The target is the gamma subunit of sarcosine oxidase from Actinomycetota. Its site is a hydrophobic patch of strands, bordered by polar and charged residues.

Target sequence: MTVESLRRSPLADHPLVSGRGVRLVEVPFLTAVNVQAAPTFPTPPAGEVAAWGERSVLWLGPEEWLVVGPDGDTFDLPGGVDVSANRTTLELSGPNARDVLEKGCTLDLHPRAFSAGRCAQTTLARSQVLLWQTSDDPVYRLMVRGSFATYLADWLTDAAQEYL

Starting 82-residue minibinder: GREFFYKLIELLDRRLERGGLSFFGVDAVVALLESEGDEEITRAMIEAIERRAYEYRDDPARHGFLRMIIEELRALVRRLQQ

Here is the predicted structure of the unmutated complex.
Amino acid sequence: MTVESLRRSPLADHPLVSGRGVRLVEVPFLTAVNVQAAPTFPTPPAGEVAAWGERSVLWLGPEEWLVVGPDGDTFDLPGGVDVSANRTTLELSGPNARDVLEKGCTLDLHPRAFSAGRCAQTTLARSQVLLWQTSDDPVYRLMVRGSFATYLADWLTDAAQEYL
Amino acid sequence: GREFFYKLIELLDRRLERGGLSFFGVDAVVALLESEGDEEITRAMIEAIERRAYEYRDDPARHGFLRMIIEELRALVRRLQQ
Repeated sequence: MTVESLRRSPLADHPLVSGRGVRLVEVPFLTAVNVQAAPTFPTPPAGEVAAWGERSVLWLGPEEWLVVGPDGDTFDLPGGVDVSANRTTLELSGPNARDVLEKGCTLDLHPRAFSAGRCAQTTLARSQVLLWQTSDDPVYRLMVRGSFATYLADWLTDAAQEYL
Repeated sequence: GREFFYKLIELLDRRLERGGLSFFGVDAVVALLESEGDEEITRAMIEAIERRAYEYRDDPARHGFLRMIIEELRALVRRLQQ
């Protein structure tokens, strides 16, 4: 944890939207640790997420993982680097969540190609995101650099308008 | 110091062989150098990475990854100078 992890989200004063087709919220202050060697946790197949107690292990590439835990989680992983302060997590859910994402995401999001337990690094609109589908309801988490959080929240809000 | 620099370069070289690093991995590299807090080491790292970016100039994926690290480390140098 860096001394600069003072705890105010870039979205703290940013209203988000909810309606019949879609709900957009922030999942603030997740713990995130990047690990690039010697995993001491269950490792998922490529493009997938493995459960590890209250934590999730996201595949980021060959021998690279992101271990995500809840706010306040304390874990020390060999070779791990705490990147919690660098990212903001948005959660998009509802029957039209996929429709919203498809307006700006280049991945094939059809359920046969992307479903619960999958993660992928991609571009959404003009933001680099880690897209993680946590549920087939569907529910998606989008992890984005904090400096892009407001832009992405605004883009998602605009893209969601017809489903509110 | 010197051992830290060479270990980080070895990590980067292994990642270049395997096709690059995620942007979370770039964050991790920057965080390690920021924790080290040594402007001279960071500048030396930039120079080493710039040489690799030139070597991979015709490989967009690797070149892009290296350029991203360079940009972040230049921003770190500015923070270390303040």

All structures and outcomes here are computed predictions, plausible but untested by experiment. Every swap is made in the binder, on the running best, which changes only when a design outranks it.

Problem: What comes of lysine in place of Arg15 (helix 1), with valine in place of Phe23 and aspartate in place of Glu34 (helix 2)?

Solution: The design ranks lower, with no reliable pose. It removes the arginine bonded to target Pro62's backbone and the ring lying against target Arg87, Gln121, Gln128 and Val129. Either loss could matter.

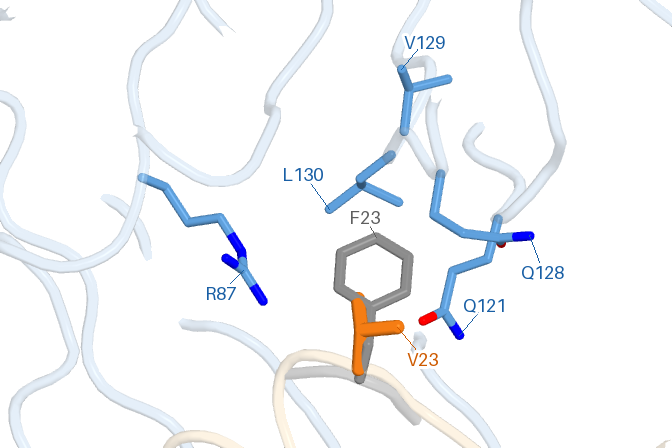
Valine (orange) in place of Phe23 (gray), with target Arg87, Gln121 and Val129 in blue. Dashes in these pictures mark polar contacts in a single prediction; the text goes by what most predictions agree on, which may be fewer bonds.

Problem: What about glutamine in place of Arg15 and, in the following loop, valine in place of Leu21?

Solution: The calculation disfavors the pair and leaves the pose uncertain. Leu21 only grazes target Gln36 and Glu64, so losing Arg15's hydrogen bond may matter more.

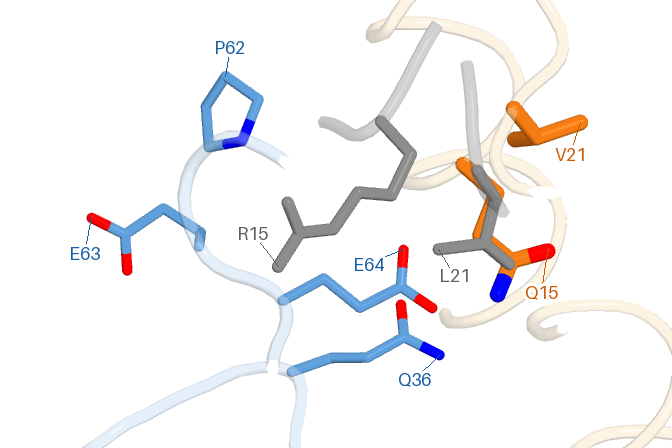
Glutamine in place of Arg15 and valine in place of Leu21, near target Pro62 and Glu64.

Problem: How does the binder fare with glutamate in place of Arg15, glycine in place of Arg18 and arginine in place of Leu32?

Solution: It ranks far lower and cannot be placed reliably. Helix 1 gives up Arg18's salt bridge to target Glu63 and gains an acid, plausibly inviting repulsion. Helix 2 loses the leucine touching target Val81.

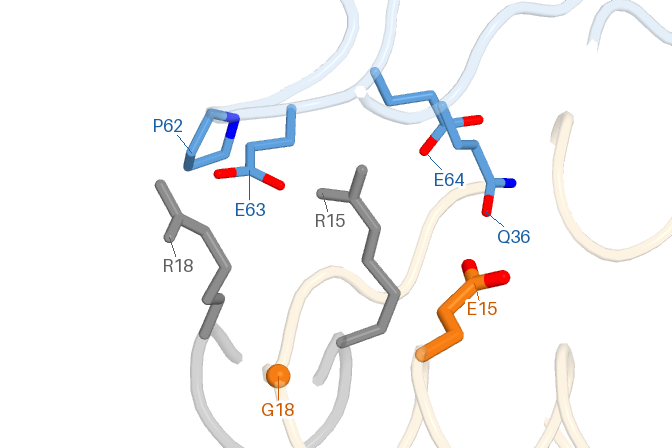
Glutamate in place of Arg15 and glycine in place of Arg18, near target Pro62 and Glu63.

Problem: What follows from asparagine in place of Gly20 (loop) and arginine in place of Gly64 (helix 4)?

Solution: This design ranks far higher and becomes the running best. Neither glycine has a steady partner, whereas Asn20's amide hydrogen-bonds to target Gln36 and the backbone of target Glu63. Binder Phe24 also gains contact with target Asn34. Arg64 makes no lasting contact, which points to Asn20, though the swaps are not tested separately.

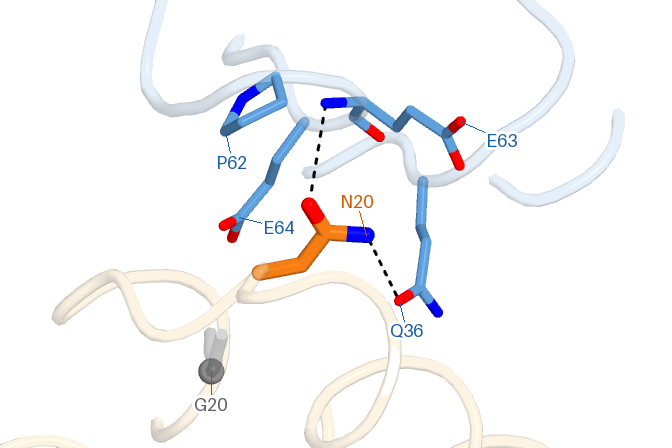
Asparagine in place of Gly20, near target Gln36 and Glu63, with the old binder overlaid on the new pose.

Problem: What about isoleucine in place of Phe23, methionine in place of Phe24 (helix 2) and asparagine in place of Met68 (helix 4)?

Solution: Together they are predicted to be damaging. Ile23 keeps its predecessor's partners, but Met24 misses target Met143, and Asn68 loses a faint touch on target Gln128. A flexible chain may fill the hydrophobic patch less well than Phe24's ring.

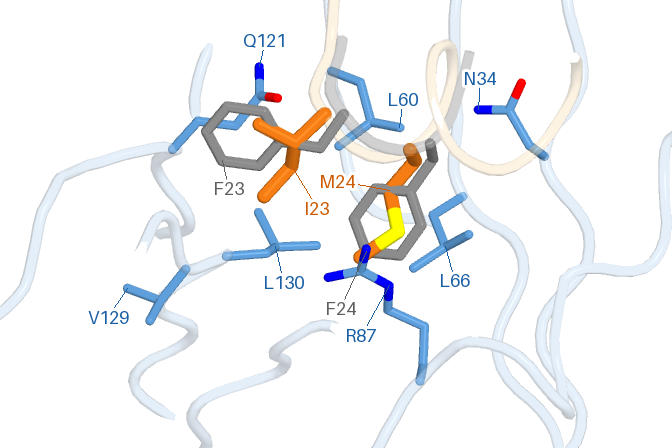
Methionine in place of Phe24 and isoleucine in place of Phe23, near target Leu60, Leu66 and Gln121.

Problem: What happens with aspartate in place of Ser22 (loop), glutamate in place of Asp27 (helix 2) and leucine in place of Met68?

Solution: The design is strongly disfavored, its pose unresolved. Ser22 hydrogen-bonds to target Glu64, which an aspartate would probably repel. The longer Glu27 may also crowd target Val83 and Asn86.

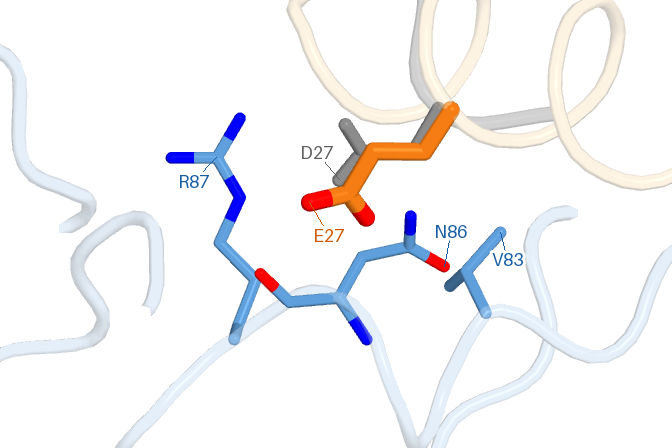
Glutamate in place of Asp27, overlaid on the earlier pose, near target Val83, Asn86 and Arg87.

Problem: How does helix 2 take isoleucine in place of Phe23, alanine in place of Asp27 and glutamine in place of Leu32?

Solution: The calculation favors the set, and all three carry forward. Ile23 and Gln32 keep the old contacts, and binder Arg64 now reaches target Gln128. Ala27 gives up a salt bridge to target Arg87 but still rests against target Val83 and Asn86, suggesting that a methyl group suffices here.

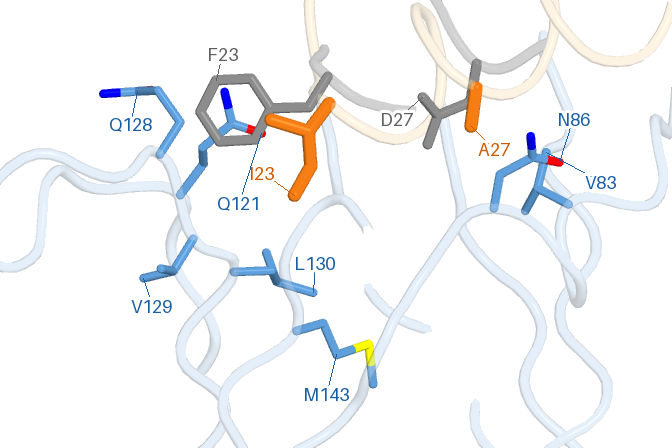
Isoleucine in place of Phe23 and alanine in place of Asp27, near target Val83, Asn86 and Gln121.

Problem: What comes of leucine in place of Asn20, tyrosine in place of Phe24 and lysine in place of Arg64?

Solution: The result ranks far lower. Leu20 still touches target Gln36 and Glu63, but its side chain cannot hydrogen-bond. Tyr24 trades target Asn34 and Met143 for Val83. A new hydrogen bond from Lys64 to target Gln128 evidently does not compensate.

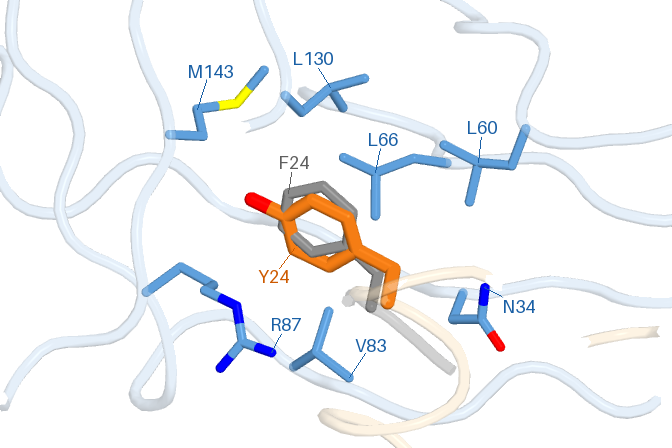
Tyrosine in place of Phe24, among target Leu60, Leu66, Val83 and Met143.

Problem: What about valine in place of Ile23 and serine in place of Ala27?

Solution: The pair is predicted to be very damaging. Val23 keeps its backbone bond to target Gln121, but its packing shifts from target Gln121, Gln128 and Val129 to Arg145. Ser27 loses target Asn86, and binder Phe24 leaves target Leu60, suggesting that helix 2 sits differently.

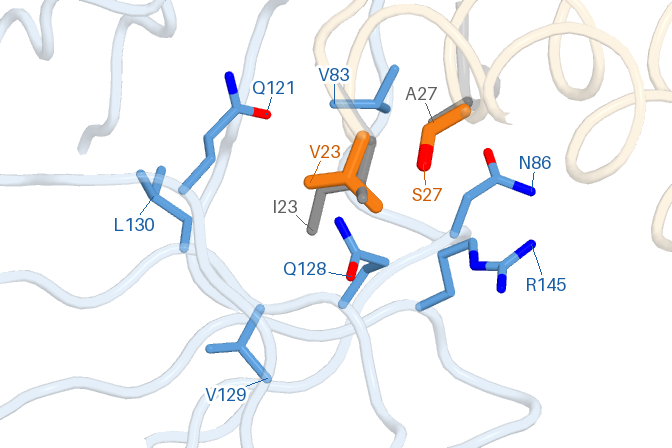
Valine in place of Ile23 and serine in place of Ala27, near target Asn86, Gln121 and Arg145.

Problem: What follows from leucine in place of Phe24 and glutamate in place of Ala27?

Solution: This design ranks far lower, without a dependable pose. Leucine may underfill the ring's space among target Leu60, Leu66, Leu130 and Met143, while glutamate may be too long for alanine's spot.

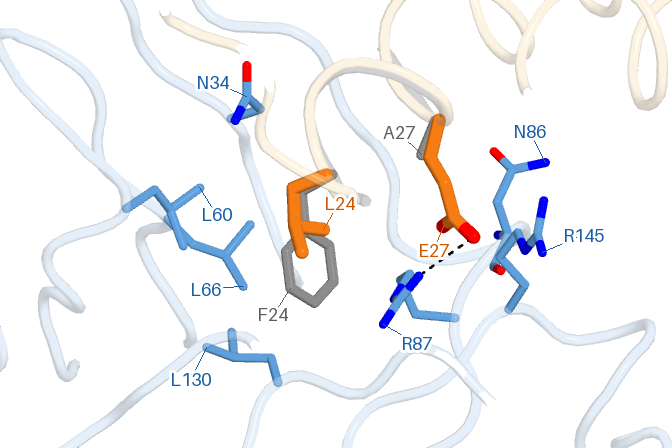
Leucine in place of Phe24 and glutamate in place of Ala27, near target Leu60, Leu66 and Asn86.

Problem: How does tyrosine fare in place of both Arg15 and Phe24?

Solution: The calculation strongly disfavors it. Tyr15 keeps the hydrogen bond that Arg15 now makes to target Asn34, but loses its salt bridge to target Glu64. Tyr24 exchanges target Asn34 for Val83, bringing a hydroxyl to a largely nonpolar patch. Binder Asn20 also loses its bonds to target Gln36 and Glu63.

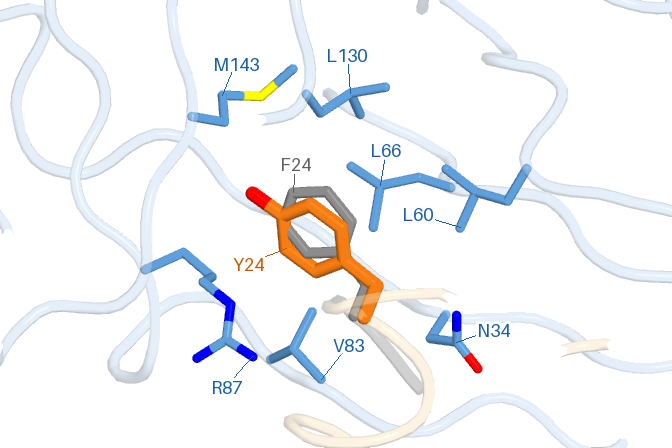
Tyrosine in place of Phe24, among target Asn34, Leu60, Val83 and Leu130.

Problem: What about glutamate in place of both Arg14 (helix 1) and Arg64, with phenylalanine in place of Asn20?

Solution: The design ranks far lower. Phe20 leans on target Pro62 without asparagine's hydrogen bonds. Glu14 loses a light touch on target Gln36 and Ala37, and the binder's Glu64 only skims target Gln128. Binder Ser22 loses its backbone bond to target Glu64, suggesting a loosened loop.

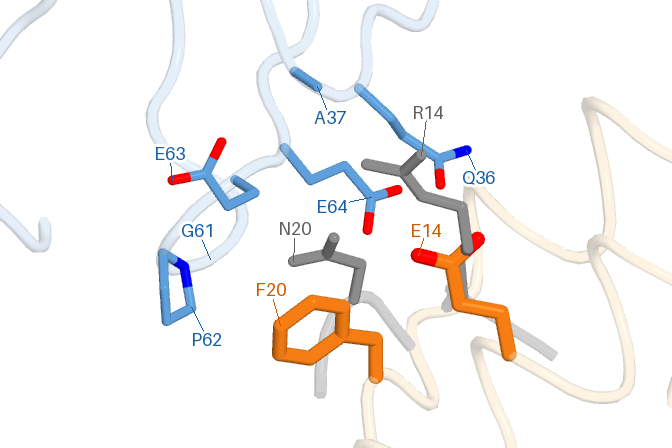
Phenylalanine in place of Asn20 and glutamate in place of Arg14, near target Gln36, Pro62 and Glu63.

Problem: How does helix 4 take threonine in place of Ile69 and glutamate in place of Ala75?

Solution: The pair is predicted to be advantageous and joins the running best. Neither old residue steadily touches the target, nor does Thr69. Glu75 forms a salt bridge with target Arg145, a plausible but unisolated source of the gain.

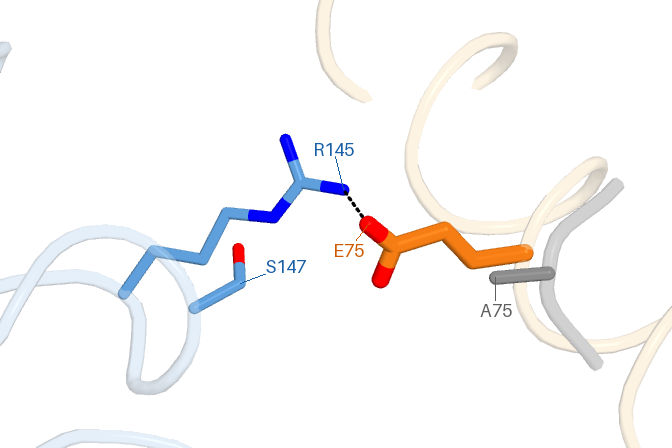
Glutamate in place of Ala75, near target Arg145 and Ser147.

Problem: What happens with valine in place of both Ile23 and Ala27, and glycine in place of Ala28?

Solution: These swaps are strongly disfavored. Val23 loses target Val129 and a backbone bond to target Arg87, and both valines meet target Arg145. Gly28 lacks the methyl that rests on target Asn34 and Val81, and may weaken helix 2. Binder Phe24 again leaves target Leu60.

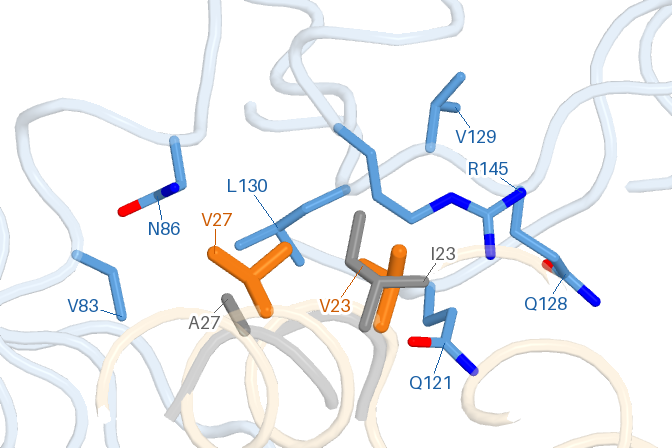
Valine in place of Ile23 and Ala27, near target Val83, Val129 and Arg145.

Problem: What comes of histidine in place of Arg14, methionine in place of Leu21 and valine in place of Ala31 (helix 2)?

Solution: The design ranks far lower, with no trustworthy pose. In the running best, Arg14 forms a salt bridge with target Glu63, which a mostly neutral histidine is unlikely to keep. Leu21's backbone bond to target Glu64 and Ala31's glancing fit near target Val81 could also suffer.

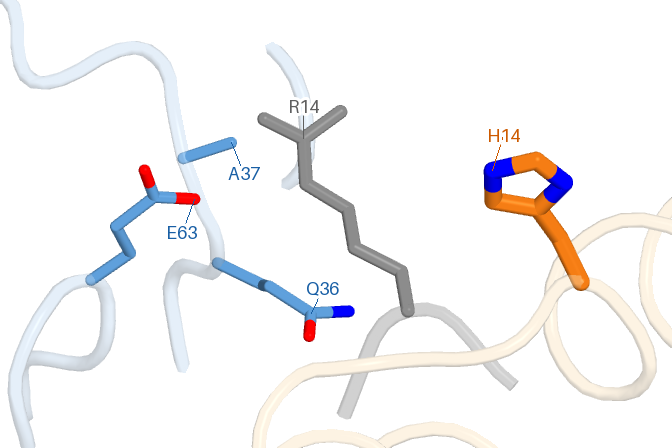
Histidine in place of Arg14, overlaid on the earlier pose, near target Gln36 and Glu63.

Problem: What about tyrosine in place of Phe24 and histidine in place of Gly25?

Solution: Heavy damage is predicted, and the pose is uncertain. Gly25, early in helix 2, bonds through its backbone to target Glu64, perhaps leaving no room for a side chain. Tyrosine's hydroxyl may again suit the hydrophobic patch poorly.

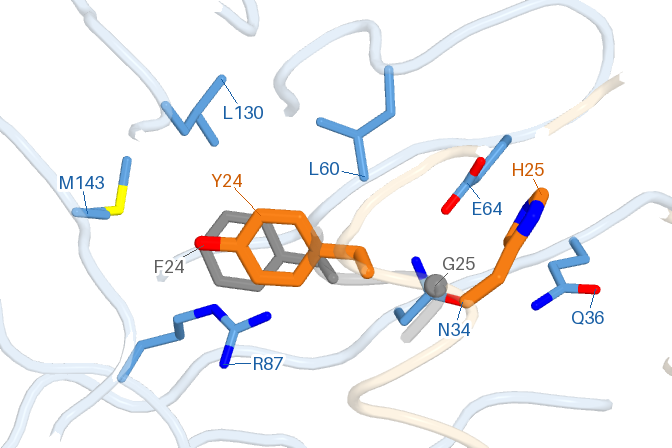
Tyrosine in place of Phe24 and histidine in place of Gly25, near target Leu60 and Glu64.

Problem: What follows from phenylalanine in place of Ile23 and glutamate in place of Ala31?

Solution: This design ranks far lower. Phe23 touches more of the target than isoleucine, and Glu31 hydrogen-bonds to target Asn86, which alanine only brushes. These gains do not explain the result, but helix 1's lost contacts with target Gln36 and Glu63 might.

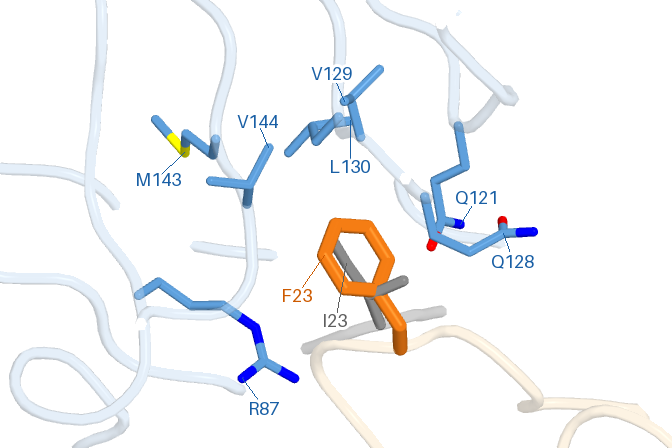
Phenylalanine in place of Ile23, near target Arg87, Gln121, Val129 and Leu130.

The overall best carries Asn20, Ile23, Ala27, Gln32, Arg64, Thr69 and Glu75. It ranks far higher than the start, and its interface is predicted with confidence.

Final sequence: GREFFYKLIELLDRRLERGNLSIFGVAAVVAQLESEGDEEITRAMIEAIERRAYEYRDDPARHRFLRMTIEELRELVRRLQQ

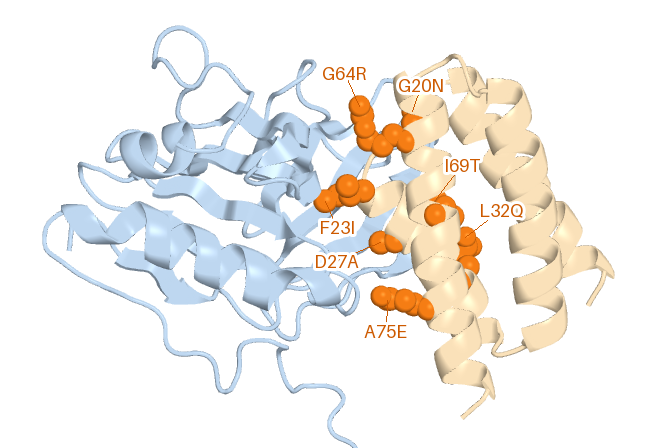
The final complex, with the target pale blue, the binder pale orange and side chains changed from the start as orange spheres.

The predictions favor a hydrophobic center on binder helix 2. Phe24 covers target Leu60, Leu66, Leu130 and Met143, Ile23 meets target Gln121 and Val129, and small residues occupy binder positions 25, 27 and 28.

Around that center, they favor complementary polar chemistry. Binder Arg14, Arg15 and Arg18 pair with target Glu63 and Glu64, supported by hydrogen bonds from the binder's Asn20, Ser22 and nearby backbone. On helix 4, binder Glu71, Glu72 and Glu75 pair with target Arg145.

Because the swaps come in groups, individual blame remains an inference. Still, the predictions disfavor designs that remove those helix 1 arginines, make position 20 hydrophobic, put an acid at 22, shorten 23 to valine, replace Phe24, or add bulk at 25 or 27.